# Fitting a nanobody to the CurD ABM domain

Where nonpolar side chains lie among charged and polar ones, a binder faces a chemical trade-off. Covering hydrocarbon pays, but each polar group buried along with it loses its water and needs a new partner. The site considered here, on the ABM domain of the polyketide synthase CurD from Streptomyces cyaneus, poses this problem to a nanobody (VHH).

Target sequence: SRMRVTLLVDPSRRRQQEFLDAYEQMRDRVASVPDLGDQLCQSLENPSQWLITSEWAAPPYLAWVNSEDHLETVKPLQSCVRDLRSMRYGIV

Starting nanobody: DVQLVESGGGLVQPGGSLRLSCAASGFTISDAITSWFRQAPGKEREFIGAINPGGSATYYAVSEKGRFTISRDNSKNTLYLQMNSLRPEDTAVYYCAAMARPYGSSPSEWRLYWGQGTLVTVSS

Every structure and outcome here is a computed prediction, and none is an experimental measurement. Residues are numbered sequentially along each chain, without an antibody numbering scheme. Each step makes one edit to the reference, meaning the best design so far, and is compared with it. The first reference is the starting nanobody, which has no reliably modelled position on the target.

## Across the CDR loops

Step 1. The binder's P53 lies in CDR2 and has no contacts that can be assigned. What happens when P53Q trades its rigid ring for a flexible amide side chain?

Result: Predicted binding is essentially unchanged, and the edit is not kept. The nanobody's placement remains uncertain, so Q53 has no identifiable partner.

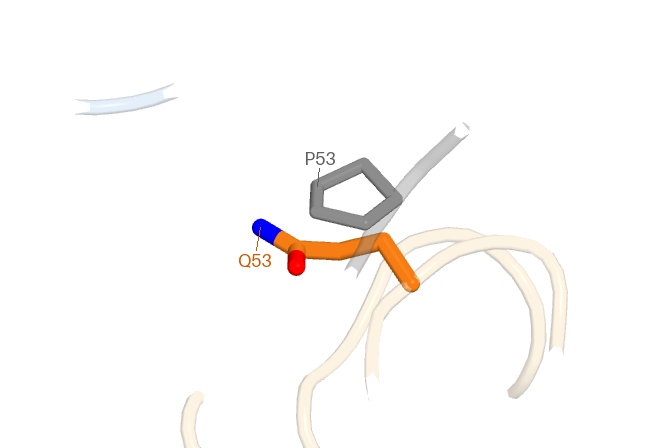
P53Q is shown with the old side chain gray and the new one orange; target residues, blue in close-ups, are too distant to appear here. Here and below, any dashes link polar atoms that lie close in one sampled model; the discussion ignores those that don't recur across predictions.

Step 2. Next door in CDR2, N52 also lacks a known partner. How does N52V, which swaps a polar amide for a small branched hydrocarbon, compare?

Result: The variant scores about level with the reference, which stays. Added nonpolar character here does not settle the nanobody on the target.

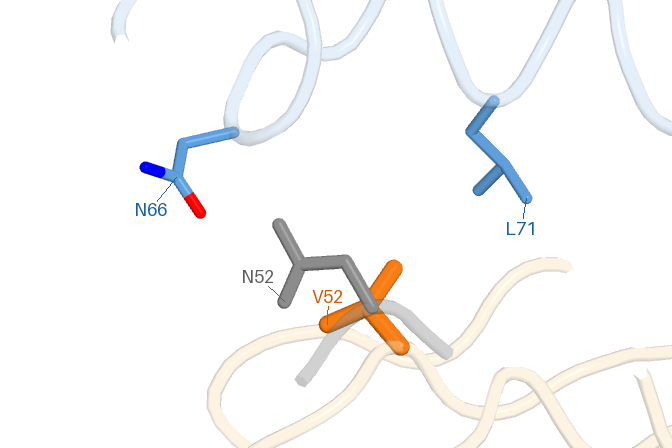
N52V is shown with target residues N66 and L71.

Step 3. In CDR3, the contacts of S108 are undetermined. Does the longer polar side chain of S108Q make a difference?

Result: The edit is computed to be roughly neutral, and serine stays. Glutamine can reach more distant hydrogen-bond partners, but no dependable binding mode emerges.

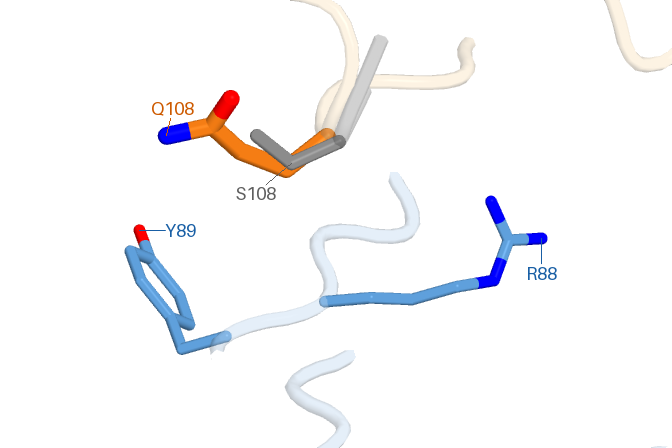
S108Q appears beside the target's R88 and Y89.

Step 4. N52G removes the side chain of the binder's N52, whose contacts are still unknown. What follows?

Result: Predicted binding is reduced, and the edit is dropped. There is no trustworthy interface to explain this, though glycine may make CDR2 too flexible.

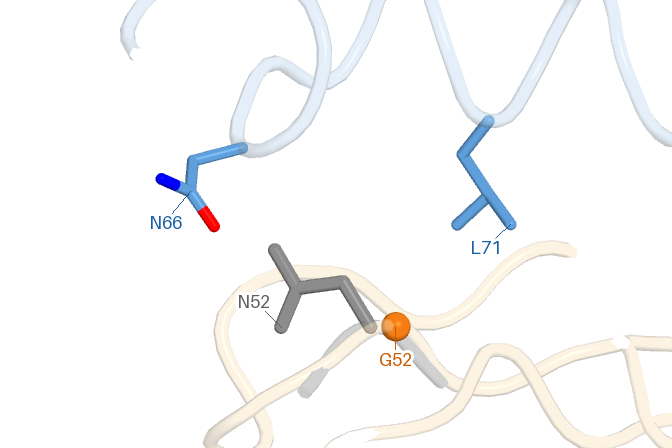
N52G is drawn with N66 and L71 of the target.

Step 5. M99, near the start of CDR3, has no established contacts. How does the short, negatively charged side chain of M99D fare?

Result: It scores below the reference and is discarded. The complex remains ill defined. One possibility is that aspartate gives up water without reaching a compensating partner.

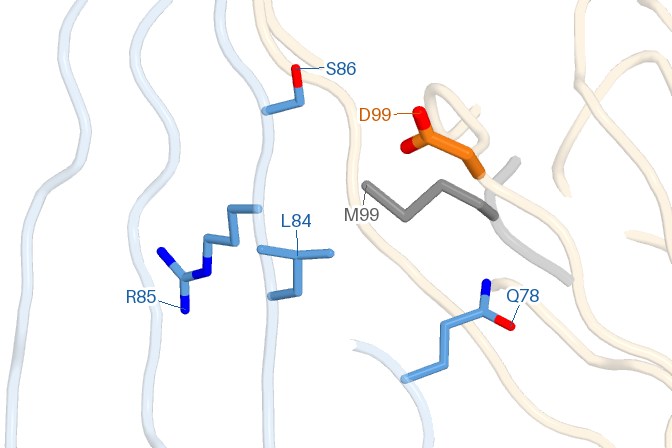
M99D is shown with target residues Q78, L84, R85 and S86.

Step 6. N52M puts a long, pliable, nonpolar side chain in place of the CDR2 asparagine, for which no partner is known. What is the effect?

Result: Predicted binding is about the same, so the reference stands. Like valine, methionine seems tolerated but leaves the placement unresolved.

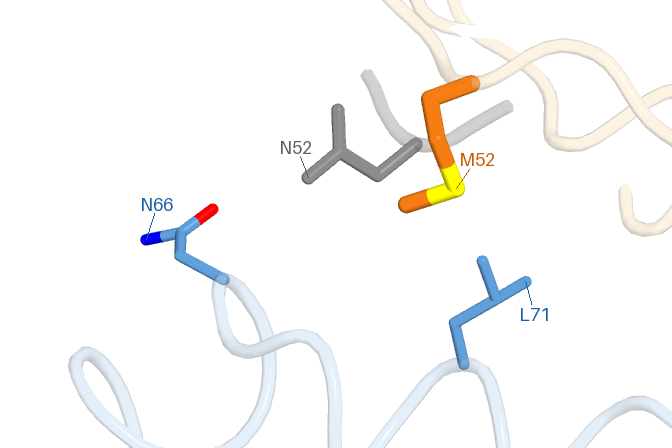
N52M appears with the target's N66 and L71.

Step 7. L112 sits late in CDR3, with no contacts that can be trusted. What does L112F do by exchanging its branched side chain for an aromatic ring?

Result: The edit is computed to be unfavorable, and leucine stays. The ring may be too bulky or too flat for this position, although without a reliable complex that is conjecture.

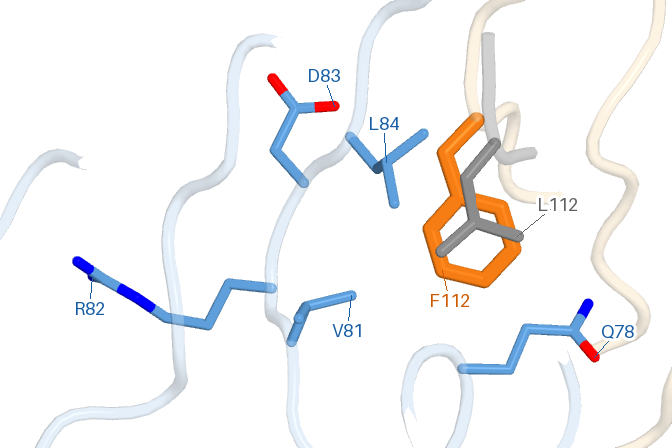
L112F is drawn with target residues Q78, V81, R82, D83 and L84.

Step 8. S35, at the end of CDR1, likewise has no assigned partner. How does S35I, replacing its small hydroxyl side chain with a larger hydrocarbon, compare?

Result: This variant scores below the reference and is set aside. Its position on the target is uncertain, and either the added bulk or the lost hydroxyl could be responsible.

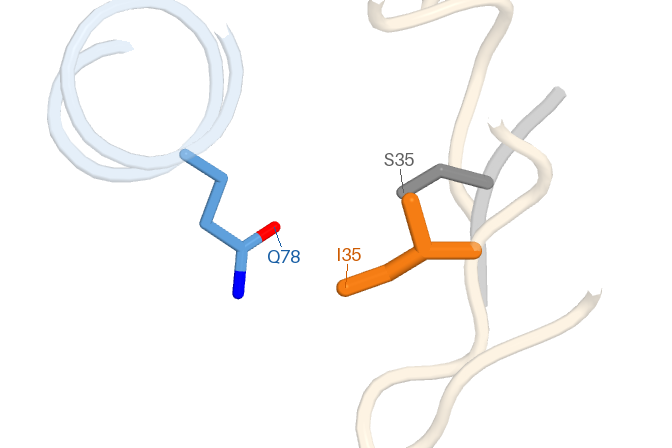
S35I is shown beside the target's Q78.

Step 9. N52R brings length and positive charge to CDR2, where the asparagine has no defined contacts. Does the prediction move?

Result: Predicted binding is essentially unchanged, and N52 is retained. R52 does have modelled contacts, hydrogen bonding to the backbone of target N66 and resting against target L71, but they bring no clear advantage. With valine, methionine and arginine all neutral and glycine unfavorable, having a side chain here may matter more than its identity.

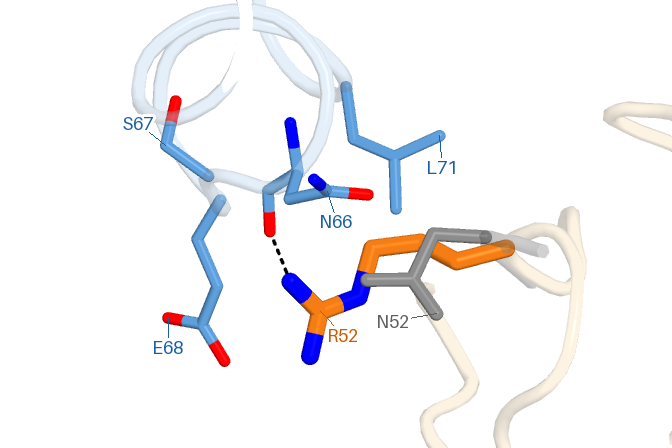
N52R appears with target residues N66, S67, E68 and L71.

## The two ends of CDR3

Step 10. The binder's M99 still has no known partner. What happens with M99E, which introduces a carboxylate on a side chain one carbon longer than aspartate's?

Result: Predicted binding is greatly improved, and the M99E design becomes the reference. The nanobody now has a defined position, in which E99 hydrogen bonds to Q78 on a target helix and lies against L84 on a target strand. Since aspartate carries the same charge and is unfavorable, reach probably matters: the extra methylene may bring the carboxylate to Q78 while offering hydrocarbon to L84.

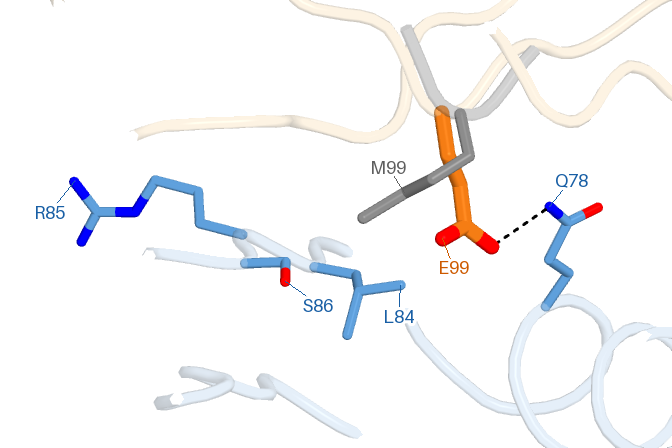
M99E is drawn with the target's Q78, L84, R85 and S86.

Step 11. The binder's E99 bonds to target Q78 and touches target L84. How does the purely nonpolar side chain of E99L fare between them?

Result: It scores far below the reference, so glutamate stays. The nanobody can no longer be placed with confidence. Leucine could in principle pack against L84, but its side chain cannot hydrogen bond to Q78. Together with the methionine and aspartate results, this suggests that the position needs both length and a strong hydrogen-bond acceptor.

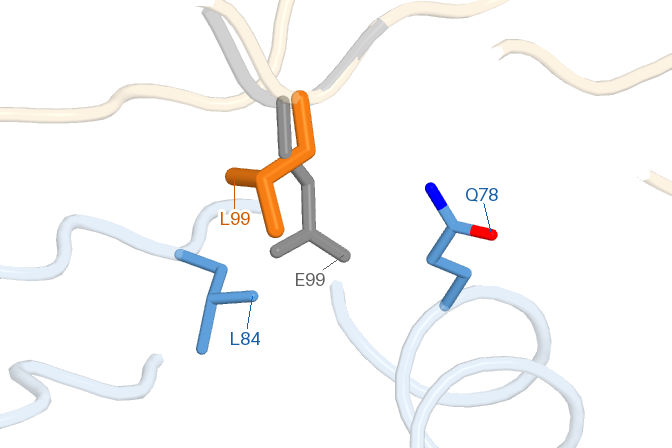
E99L is shown with target residues Q78 and L84.

Step 12. Toward the other end of CDR3, W110 makes a backbone-to-backbone hydrogen bond with target S86 and leans on target R88. What comes of W110Y, with its smaller, hydroxyl-bearing ring?

Result: The edit is computed to be favorable and joins M99E in the reference. Y110 keeps both the backbone bond to S86 and the packing against R88, so the contacts do not explain the gain. Tyrosine may simply fit more comfortably beside the arginine.

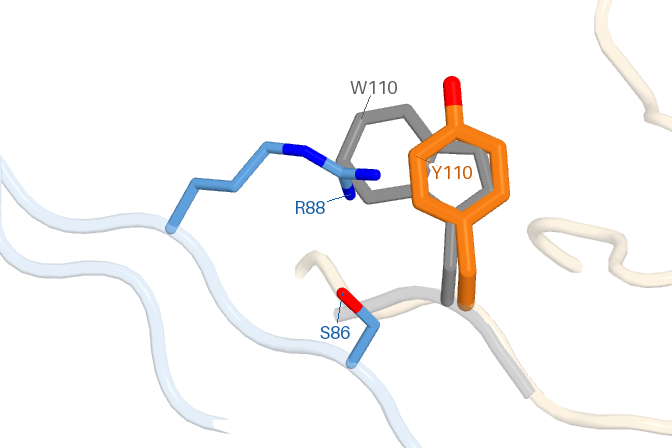
W110Y appears beside S86 and R88 of the target.

## CDR1, CDR2 and the helical face

Step 13. In the current reference, the binder's P53 makes no consistent contact with the target. What does P53Q do in this setting?

Result: Predicted binding is again about unchanged, and proline remains. Q53 only grazes target V65. Elsewhere, binder N52 gains a hydrogen bond to the backbone of target N66, binder A50 loses its packing against target V74, and binder R101 comes near the similarly charged target R88. These shifts may offset one another.

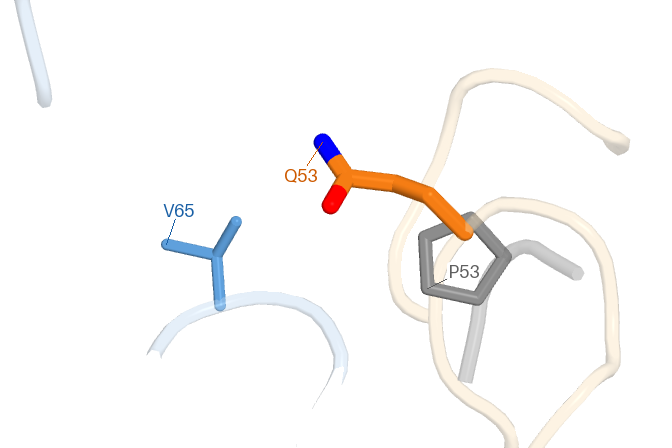
P53Q is drawn with the target's V65.

Step 14. The binder's S35 is now seen to hydrogen bond to target Q78. S35Y keeps a hydroxyl but mounts it on an aromatic ring. How does that compare?

Result: The edit is computed to be strongly unfavorable and is rejected. The modelled complex loses its definition, plausibly because tyrosine cannot fit where serine meets Q78. Isoleucine is also unfavorable here in the starting design, which supports a need for a small side chain.

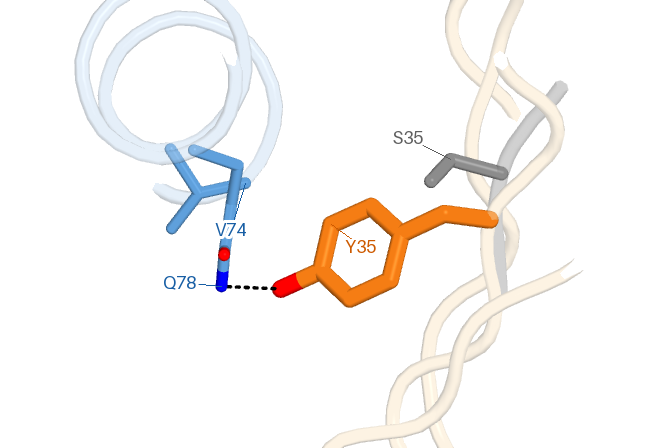
S35Y is shown with target residues V74 and Q78.

Step 15. Y59 in CDR2 lies against L71 and E72 on the target's helical face. What is the effect of the smaller, more polar ring of Y59H?

Result: The variant scores about even with the reference, which keeps tyrosine. H59 touches the same residues, suggesting that either ring can cover this patch. Hydrogen bonds appear from binder N52 to the backbone of target N66 and from binder Y110 to target R88, while binder R101 brings its positive charge close to R88. No net benefit is evident.

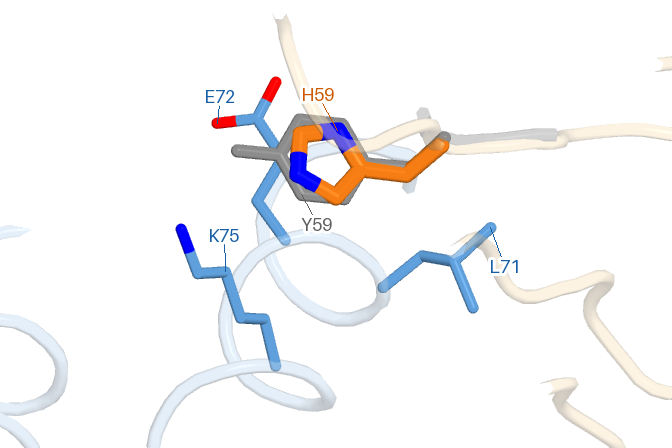
Y59H appears with the target's L71, E72 and K75.

## CDR3 along the target strand

Step 16. S106 in CDR3 has no persistent contact with the target. What happens when S106D places a negative charge there?

Result: Predicted binding is improved, and S106D is carried forward with M99E and W110Y. D106 merely brushes target Y89, too little to account for the change. Aspartate might steady the loop or complement the positive charge of the strand's arginines from a distance, but it forms no modelled salt bridge.

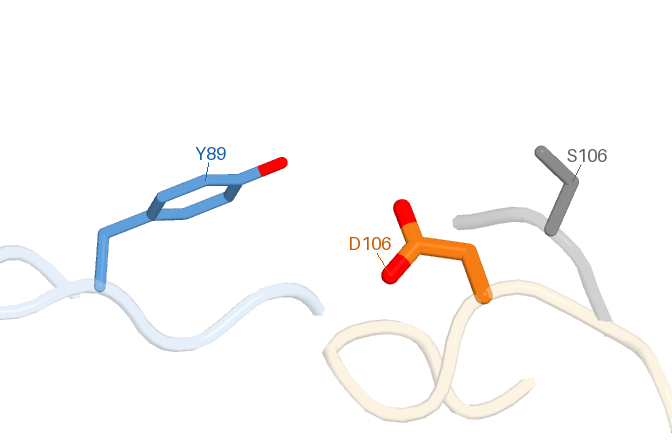
S106D is drawn beside Y89 of the target.

Step 17. The binder's R111 forms a salt bridge with target D83 and lies against target R85, despite their shared positive charge. How does R111K, which keeps the charge but changes the group carrying it, fare?

Result: Lysine scores below the reference, and arginine stays. K111 still sits against R85, but the salt bridge to D83 is gone. In the binder's framework, E44 gains packing against target R15, while like charges approach each other: binder E44 with target E18, and binder R45 with target R15. Arginine's broad guanidinium group probably reaches D83 in a way that lysine's amine does not, though the framework shifts may contribute too.

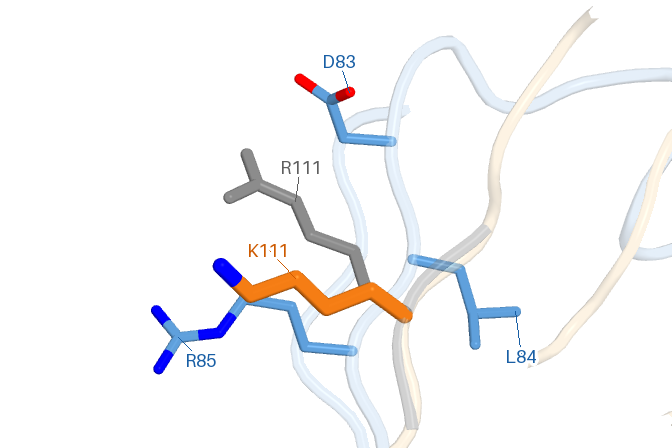
R111K is shown with target residues D83, L84 and R85.

## The edge of CDR2

Step 18. The binder's T58 makes only glancing contact with target L71. What follows when T58A trims it to a methyl group?

Result: Predicted binding is reduced, and threonine is retained. A58 lightly touches target E68 and L71, binder I33 gains packing against target H70, and binder E44 comes near the negative charge of target E18. These contacts give no clear explanation, but threonine's branched side chain may help support the local backbone.

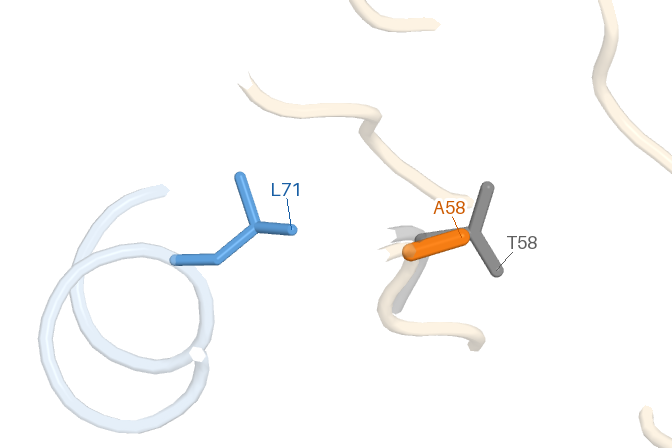
T58A appears beside the target's L71.

## The whole interface

The best design overall carries M99E, S106D and W110Y. It scores far above the starting nanobody, and its interface is predicted with confidence.

Final nanobody: DVQLVESGGGLVQPGGSLRLSCAASGFTISDAITSWFRQAPGKEREFIGAINPGGSATYYAVSEKGRFTISRDNSKNTLYLQMNSLRPEDTAVYYCAAEARPYGSDPSEYRLYWGQGTLVTVSS

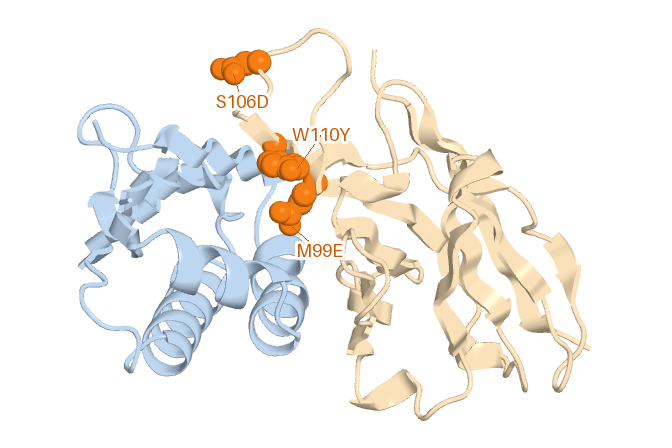
The final complex shows the target in pale blue and the binder in pale orange, with the side chains from M99E, S106D and W110Y as orange spheres.

## What the predictions favor at this site

The predictions favor well-sized polar partners for target Q78. The binder's E99 and S35 both hydrogen bond to it, while its F37 and L112 pack against it. Among the residues tried, position 99 prefers glutamate, position 35 the small serine, and position 112 leucine, although phenylalanine there is tested only in the starting design.

Along the target strand, the favored arrangement pairs backbone with backbone: binder S108, Y110 and L112 bond to target R88, S86 and L84, respectively. Salt bridges join binder E109 to target R85 and binder R111 to target D83. Tyrosine is preferred to tryptophan at 110, and aspartate to serine at 106, for reasons the contacts leave open.

On the helical face, the modelled interface relies mostly on packing. Binder I33, A50, N52 and Y59 together cover target L71 and V74, and either tyrosine or histidine serves at 59. The framework takes part as well, with binder F47 against target K75 and binder E44 in a salt bridge with target R14, though neither is tested by an edit.

The predictions argue against bulk at binder position 35, a short acid or a nonpolar side chain at 99, lysine at 111, and cutting CDR2 back to glycine at 52 or alanine at 58. At both 99 and 111, charge alone is not enough: the favored side chain appears to be the one with the length and shape to reach its partner.